Mutating a nanobody against an alphaproteobacterial NAD(P)H dehydrogenase (quinone)

Target, NAD(P)H dehydrogenase (quinone) from Alphaproteobacteria: MNVLLIFAHPEPQSFTGALLDRAKAVLEADGHNYEVSDLYGEKFDPVADRRDFKTVADPDYFSFQTEQALAEEQDGFAEDIRREQARVTRAELIVFLFPLWWGGPPAIVKGWFDRVMSYGFGYVDGARYDRGLFRGRFAMTCIPTGGTPERFSKGSTYGPIETVLWPFQHCAIRYTGLTLLDDFIAYATPRVDQVQREVYLEQWATHLRAGLAQAEAELQPIEIRRGAISTRPLQFEPQAVIE

Starting nanobody, numbered sequentially along its chain: QVQLQESGGGLVQAGGSLRLSCAASGNFSRLFNMGWYRQAPGKERELVASIISHGIADYADSVKGRFTISRDNAKNTVYLQMNSLKPEDTAVYYCAARTLLQALLNGMNLAKADYWGQGTQVTVSS

Computed backbone of the complex, before any changes:
């Protein structure tokens, strides 16, 4: 399989870095192709603004979605965005490796979504979730956290881990149509000894292999879907944020 | 401004095959949606197949399993492989496209293409 590893930690010797190194080892040993987006190491710019574009749809008013639509049509994205979009296009599985900071991924990961998963590339009106542009491809999250499993239980300090991860996993990843495989979460990582760290790394290797096997069994070409594009046209749906 | 040029039409016996091609040119790098429509004499124009830039395709029921749409994004070219042709497939086949910017500005109505080719005749003899 072709795998994109999106790595978001400023320290390569971190436990997140060790999880990345183990993922590479598994992919190499099992004969998969992979690329790495080392967001911190490549100094990926997380801020979405006019610098995203070589094209200009309206020089007097910045409509982000309109500028993205023109850039998609005319190959007008900045070089860093184009590089990441090419990596995404080649990927059959995208693995996000990041620590849990402030109840979510580090800001640079959110910025990656904002700038890379652009209108016309990552999503369009009426094509989301099970109708999303990346249906038939896969994602996985690999997340070390300082919190214990008990702190992420219902009614506890942080609430259920699935609720904490919902904005990123459901509202971003699944929105694009990617099938999200079972996540890997390494709890209490600053507090475990070296023996437990090695157990996590072995569990991660086993988990990644299981996800790869599932993805290979379920992988579909991005092609033919029975649908009524001529009889059920893709319709504009306003994107609303409910507060 | 988009210009669409069809090729590959012709006369074929029932059960035969044809491959249509449509090359797009204009001020764009990639078209969002490309497809094929057909119009038989005395009938309304109908969608045959369409494909978006991500490779996701859709087909009319009447051609399911016999026709395959594909595209080469680098060449902005869409192809229609037509197998097991029937006399009922006899029609003028039109290439059609919609740009993403036009879809965003004018609504995402994919049932209505913004640009059309001149058409290529496909005739399937009994």
């Amino acid at each position: 399989m072709n795998v994109l590893l999106i790595f978001a930690h400023p320290e390569p010797q971190s436990f997140t870095g060790a999880l990345l190194d183990r993922a590479k080892a598994v992919l190499e040993a099992d004969g998969h192709n992979y690329e790495v987006s080392d967001l911190y190491g490549e100094k990926f710019d997380p801020v979405a603004d006019r610098r995203d574009f070589k094209t200009v749809a309206d020089p007097d008013y910045f409509s982000f979605q309109t500028e993205q639509a023109l850039a998609e049509e005319q190959d007008g994205f900045a070089e860093d965005i184009r590089r990441e979009q090419a990596r995404v296009t080649r990927a059959e599985l995208i693995v996000f490796l990041f620590p849990l900071w402030w109840g979510g991924p580090p800001a640079i990961v959110k910025g990656w979504f904002d700038r890379v998963m652009s209108y016309g590339f990552g999503y369009v009106d009426g094509a989301r979730y099970d109708r999303g542009l990346f249906r038939g491809r896969f994602a996985m999250t690999c997340i070390p956290t300082g919190g214990t499993p008990e702190r992420f239980s219902k009614g506890s300090t942080y609430g259920p881990i699935e609720t904490v991860l919902w904005p990123f996993q459901h509202c971003a990843i699944r929105y694009t149509g990617l099938t999200l495989l079972d996540d890997f979460i390494a709890y209490a990582t600053p507090r475990v000894d070296q023996v437990q760290r090695e157990v996590y790394l072995e569990q991660w290797a086993t988990h990644l292999r299981a996800g790869l096997a599932q993805a290979e069994a379920e992988l579909q070409p991005i092609e033919i879907r029975r649908g009524a594009i001529s009889t059920r046209p893709l319709q504009f749906e306003p994107q609303a944020v409910i507060e | 401004q988009v210009q669409l040029q069809e090729s590959g039409g012709g006369l074929v016996q029932a059960g035969g095959s044809l491959r249509l091609s449509c090359a797009a040119s204009g001020n764009f790098s990639r078209l969002f949606n490309m497809g094929w429509y057909r119009q038989a004499p005395g009938k309304e124009r109908e969608l045959v197949a369409s494909i978006i830039s991500h490779g996701i395709a859709d087909y009319a029921d009447s051609v399911k399993g016999r026709f395959t749409i594909s595209r080469d994004n680098a060449k902005n070219t869409v192809y229609l492989q037509m197998n097991s042709l029937k006399p009922e497939d006899t029609a003028v086949y039109y290439c059609a496209a919609r740009t993403l910017l036009q879809a965003l500005l004018n609504g995402m109505n994919l049932a209505k293409a913004d640009y059309w080719g001149q058409g290529t005749q496909v005739t399937v003899s009994s």

All structures and binding effects described here are computed predictions, not experimental measurements.

Mutant 1. The starting nanobody receives lysine in place of Ser29 (CDR1), asparagine in place of both His54 (CDR2) and Met108 (CDR3), and alanine in place of Asp114 (CDR3). Ser29 and His54 hydrogen-bond to the backbones of target Glu73 and Phe121, respectively; Met108 rests against target Val124, Asp125 and Phe236; Asp114 has no stable partner. The predicted effect is negative, and the starting design remains the current lead. No reliable pose emerges. Disturbing all three loops at once may be too much, but no single mutation can be blamed.

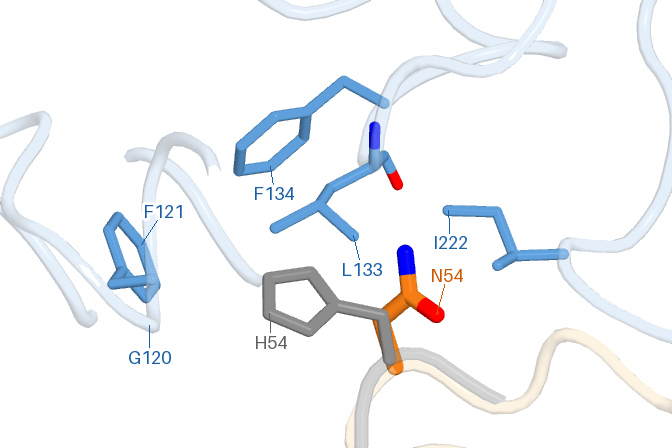
Asparagine in place of His54, overlaid on the earlier pose near target Phe121 and Leu133, with the old side chain gray, the new one orange and target residues blue. The close-ups each come from a single predicted structure, whose polar contacts are dashed; a bond that most other predictions lack is treated as absent in the text.

Mutant 2. Next comes alanine in place of Leu104, a CDR3 residue lying against target Gln65, Thr66 and Tyr119. This is predicted to boost binding, and the mutant becomes the current lead. Ala104 keeps the Tyr119 contact while the nanobody adopts a different pose. A methyl group may let the loop settle where the bulkier leucine could not.

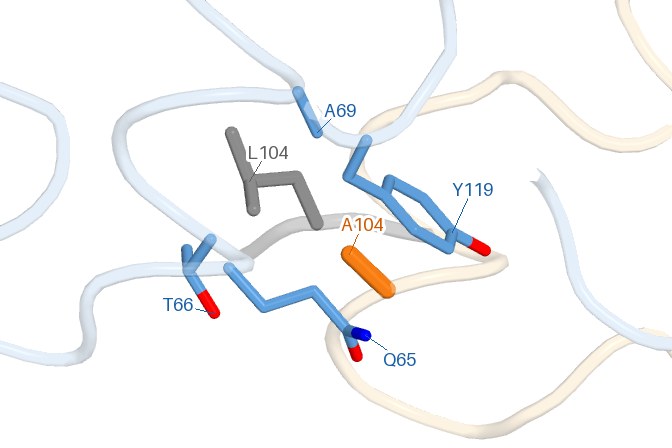
Alanine in place of Leu104, with the old binder overlaid on the new pose, near target Gln65, Thr66 and Tyr119.

Mutant 3. In CDR2, this mutant has proline in place of Ser53, which has no lasting contact with the target. The mutation is predicted to be beneficial and is carried forward. Pro53 only grazes target Glu223, but the pose moves: binder Ile56 gains contact with target Leu133, while binder Arg30 loses its salt bridge to target Glu72 and binder Met108 eases off target Asp125. Proline restricts the backbone, so it probably helps by shaping the loop.

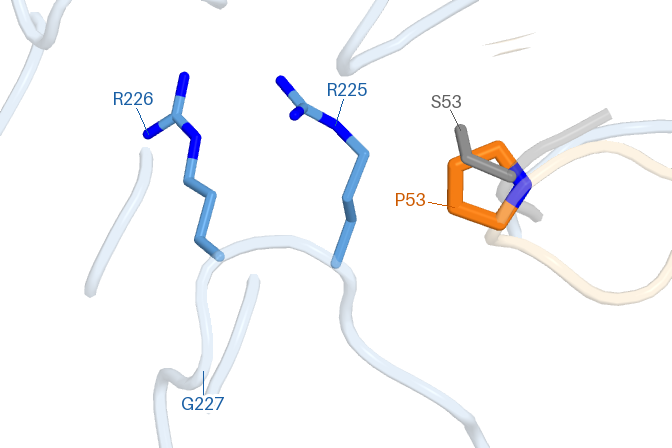
Proline in place of Ser53, near target Arg225, Arg226 and Gly227.

Mutant 4. The mutations are valine in place of Ile56, which sits against target Arg131 and Leu133, and serine in place of Asn106, a CDR3 residue with no regular partner. Together they are predicted to be neutral, so the current lead stands. Val56 retains Arg131 but no longer reaches Leu133, and Ser106 finds no partner either. A shorter, still hydrophobic side chain appears sufficient at 56.

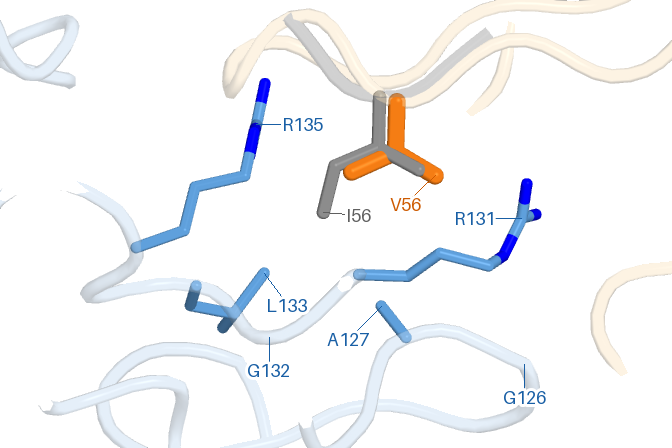
Valine in place of Ile56, near target Arg131, Leu133 and Arg135.

Mutant 5. Here CDR1 carries glycine in place of Arg30, which in the current lead only brushes target Glu73 and Gln74. Predicted binding is essentially unchanged, and the mutation is set aside. The pose shifts, with Gly30 still skimming Glu73. With its salt bridge already gone, the arginine presumably has little left to contribute.

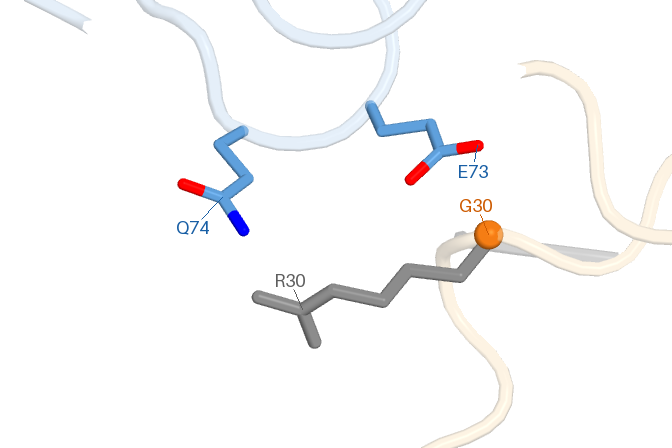
Glycine in place of Arg30, beside target Glu73 and Gln74.

Mutant 6. CDR3 takes glycine in place of Leu105, which leans on target Thr66, and proline in place of Met108, which lightly meets target Tyr119 and Asp125. The predicted effect is strongly negative, and neither is kept. The model cannot place this mutant with confidence. Glycine removes a hydrophobic contact and loosens the backbone, while proline constrains it and removes an amide hydrogen; either could upset the loop.

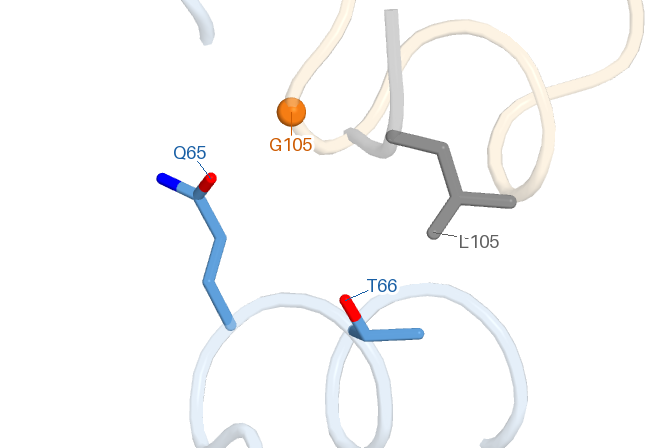
Glycine in place of Leu105, near target Gln65 and Thr66.

Mutant 7. This mutant combines isoleucine in place of Phe32 (CDR1), lysine in place of Ala57 (CDR2), and, in CDR3, phenylalanine in place of Leu100 and methionine in place of Leu101. Phe32 contacts target Val124, and Ala57 grazes target Arg131. Leu100 nestles among target Ala69, Glu72, Glu73, Tyr119 and Gly120, and both leucines hydrogen-bond to Glu73 through their backbones. The set is predicted to diminish binding sharply and is dropped. No dependable pose is found. Crowding at 100, a lost ring at 32 and a positive charge near Arg131 are all plausible causes.

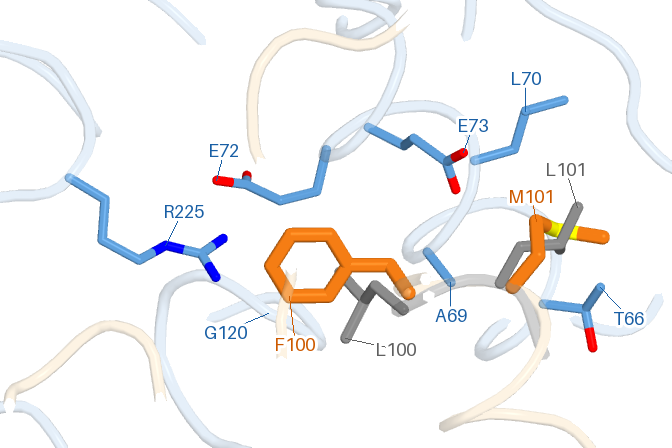
Phenylalanine in place of Leu100 and methionine in place of Leu101, near target Ala69, Leu70, Glu73 and Gly120.

Mutant 8. Serine goes in place of Pro53, which just reaches target Glu223, and also in place of Asn106, which has no steady partner. The pair is predicted to be deleterious, so the current lead holds. Neither serine engages the target, and the contact changes of mutant 3 reverse: binder Arg30 and Met108 regain target Glu72 and Asp125, while binder Ile56 loses target Leu133. Since Ser106 is tolerated in mutant 4, losing the proline is the likelier cause.

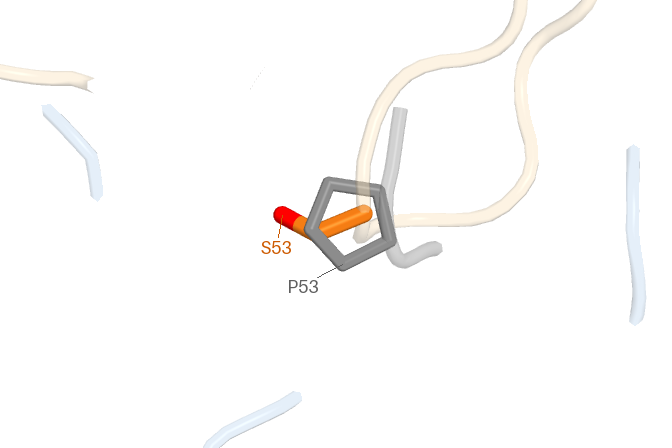
Serine in place of Pro53, with the old binder overlaid on the new pose and no target residue close enough to draw.

Mutant 9. Now there is leucine in place of Phe32, the neighbor of target Val124, and threonine in place of Ile56, the neighbor of target Arg131 and Leu133. The predicted effect is markedly negative, and both are discarded. In a shifted pose, Leu32 still meets Val124, Thr56 keeps only Arg131, and binder Arg30 and Met108 recover target Glu72 and Asp125. Valine at 56 also loses Leu133 without evident harm, which points instead to threonine's polarity, the missing aromatic ring, or both.

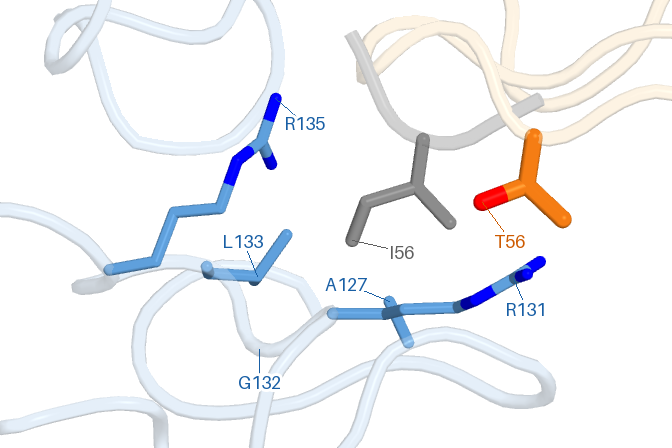
Threonine in place of Ile56, near target Arg131, Leu133 and Arg135.

Mutant 10. CDR2 gets asparagine in place of His54 and proline in place of Ile56; CDR3 gets glycine in place of Leu101 and leucine in place of Met108. His54 and Ile56 share target Leu133, Ile56 also touches target Arg131, Leu101's backbone bonds to target Glu73, and Met108 brushes target Tyr119 and Asp125. The combination is predicted to be highly deleterious and goes no further. Its placement is uncertain. The proline and glycine could distort both loops, though the individual effects cannot be separated.

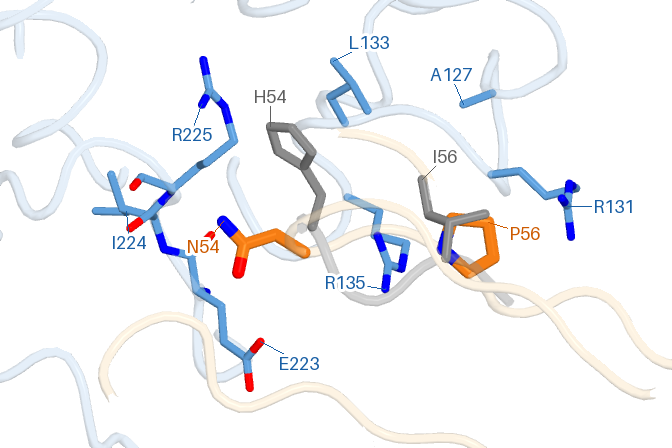
Proline in place of Ile56 and asparagine in place of His54, overlaid on the earlier pose near target Arg131, Leu133 and Arg135.

Mutant 11. The only mutation is glycine in place of Phe32, whose side chain lies against target Val124. It is predicted to diminish binding greatly, leaving the current lead in place. Gly32 makes no stable contact and the nanobody moves. Binder Ser29 and Arg30 gain backbone hydrogen bonds to target Glu73, and Arg30 pairs with target Glu72, but binder Leu100 leaves target Tyr119 and Gly120, and binder Leu105 leaves target Thr66. The ring seems to help seat CDR3, and the new polar bonds evidently do not compensate.

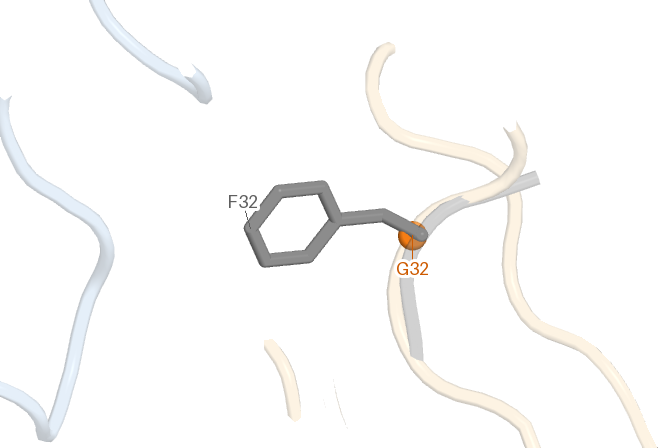
Glycine in place of Phe32, with the old binder overlaid on the new pose and no target residue within drawing range.

Mutant 12. This one has tyrosine in place of His54, which rests on target Leu133, and histidine in place of Ala103, a CDR3 residue at the fringe of target Tyr119 and Asp125. The predicted effect is severely negative, and the current lead is retained. The prediction settles on no trustworthy pose. Both side chains grow, so crowding at either site is a reasonable guess.

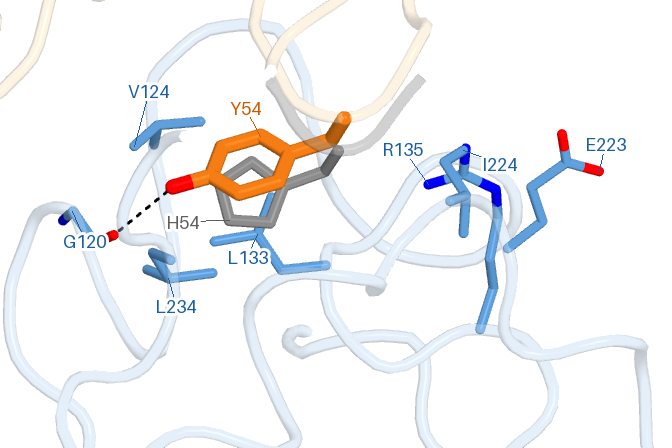
Tyrosine in place of His54, near target Val124, Leu133 and Arg135.

Mutant 13. CDR2 receives phenylalanine in place of Ile52, which makes only glancing contact with target Val124, Ala127 and Leu133. The mutation is predicted to be neutral and is not adopted. Phe52 lies against target Gly126 and Ala127, whose small size leaves room for a ring. Binder His54 gains a hydrogen bond to the backbone of target Arg131, while binder Ile56 loses target Leu133, so gains and losses may cancel.

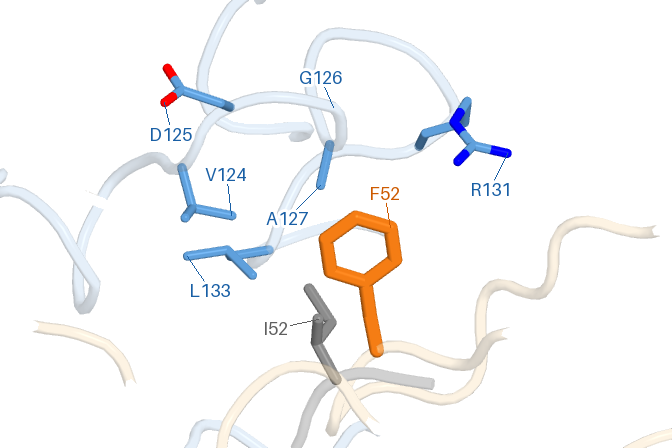
Phenylalanine in place of Ile52, near target Val124, Gly126 and Ala127.

Mutant 14. The mutation is glycine in place of Pro53, at the edge of target Glu223. It is predicted to be strongly deleterious, so proline stays. Gly53 has no steady partner, and as the pose shifts, binder Ile56 loses target Leu133 while binder Met108 gains target Asp125. The order of proline, then serine, then glycine is consistent with a preference for a stiff backbone here.

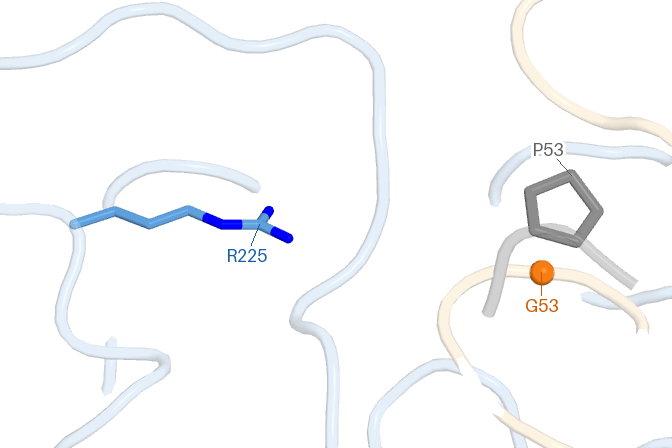
Glycine in place of Pro53, near target Arg225.

Mutant 15. CDR1 carries threonine in place of Phe32, the residue covering target Val124. This is predicted to diminish binding substantially, and the current lead is unchanged. No convincing pose results. Threonine is probably too short and polar to replace the ring; like glycine, it shows that changing this position alone is costly in the model.

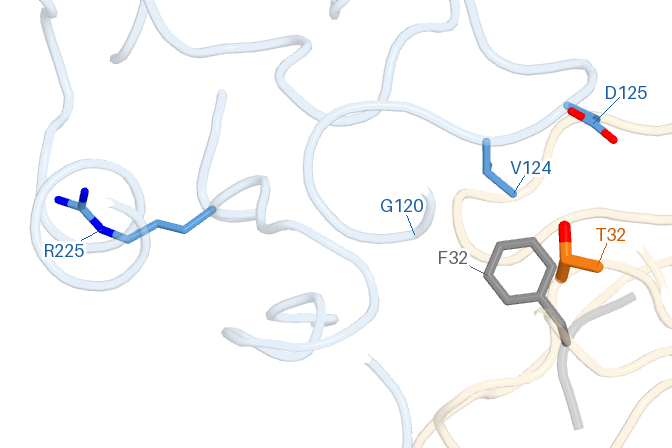
Threonine in place of Phe32, near target Gly120, Val124 and Asp125.

Mutant 16. This mutant brings together glycine in place of Arg30, phenylalanine in place of Ile52, valine in place of Ile56 and isoleucine in place of Leu105. Arg30 skims target Glu73 and Gln74; Ile52 skims target Val124, Ala127 and Leu133; Ile56 contacts target Arg131 and Leu133; Leu105 contacts target Thr66. The predicted effect is positive, and all four enter the current lead. In the adjusted pose, Phe52 lies on target Gly126 and Ala127, Val56 meets target Arg131 and Arg135, and Ile105 keeps Thr66. Binder His54 bonds to the Arg131 backbone, binder Leu101 reaches target Leu70, and the backbone of binder Met108 bonds to target Asp125. The first three mutations look neutral in earlier mutants, so the gain could come from Ile105 or from their combined fit.

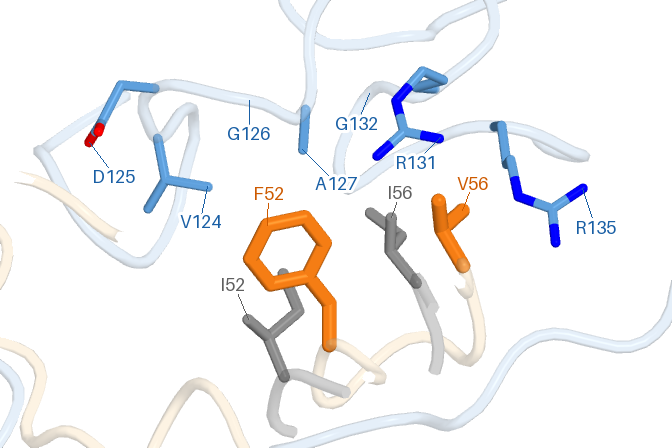
Valine in place of Ile56 and phenylalanine in place of Ile52, near target Gly126, Ala127, Arg131 and Arg135.

Mutant 17. CDR3 takes glutamine in place of Arg98 and serine in place of Asn106, neither of which holds a steady target contact. The pair is predicted to boost binding and becomes the current lead. The new residues also lack partners, but the pose shifts, settling binder Met108 against target Asp125 and parting binder Phe32 from target Arg225. The contacts do not explain the gain; an indirect effect on loop shape is possible.

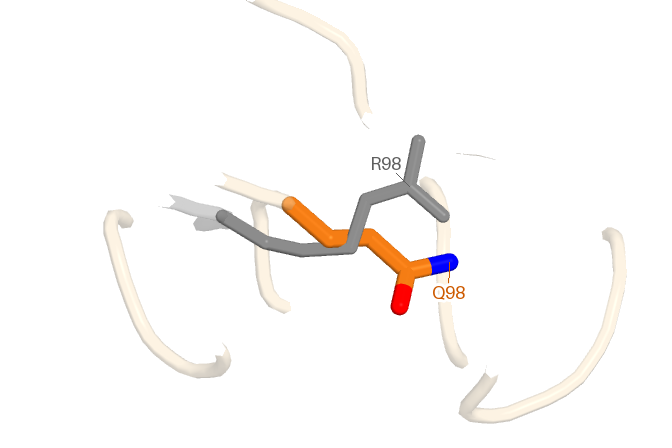
Glutamine in place of Arg98, with no target residue near enough to draw.

Mutant 17 is the best design overall. It is predicted to bind far better than the starting nanobody, with a confidently modelled interface, and carries Gly30, Phe52, Pro53, Val56, Gln98, Ala104, Ile105 and Ser106.

Final sequence: QVQLQESGGGLVQAGGSLRLSCAASGNFSGLFNMGWYRQAPGKERELVASIFPHGVADYADSVKGRFTISRDNAKNTVYLQMNSLKPEDTAVYYCAAQTLLQAAISGMNLAKADYWGQGTQVTVSS

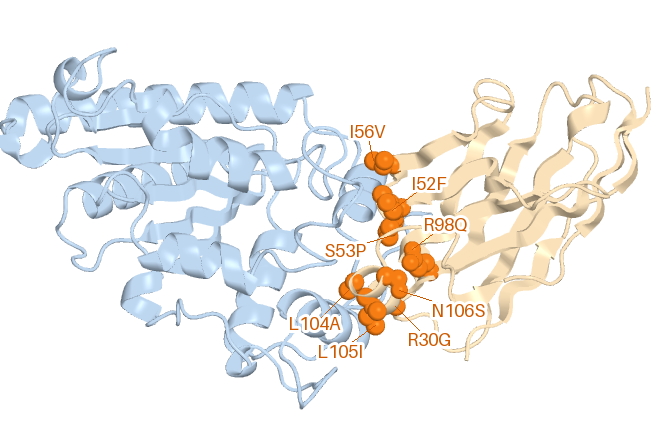
The final complex, with the target pale blue, the binder pale orange and side chains that differ from the start as orange spheres.

The predictions favor a binder that uses mostly hydrophobic side chains to cover the target's helix from Gln65 to Glu73 and its neighboring loops. In CDR3, Leu100 fits between that helix and target Tyr119 and Gly120, Leu101 meets target Leu70, and both bond to target Glu73 through their backbones. Position 104 does better small, against target Gln65 and Tyr119. Position 105 accepts leucine or isoleucine, and Met108 lies along target Val124 and Asp125. In CDR1, position 32 favors phenylalanine against target Gly120 and Val124.

In CDR2, the favored arrangement has a ring at 52 over target Gly126 and Ala127, a rigid proline at 53, and a branched hydrophobic residue at 56 against target Arg131 and Arg135. Binder His54 bonds to the backbone of target Arg131 and Gly132, and binder Asp58 forms a salt bridge with Arg131.

The clearest things to avoid are small residues at 32 and flexible ones at 53. Replacing His54, Leu100, Leu101 or Met108 also accompanies predicted losses, though only ever alongside other mutations. The salt bridge from binder Arg30 to target Glu72 appears dispensable, since it turns up in several poorer mutants and is absent from the best.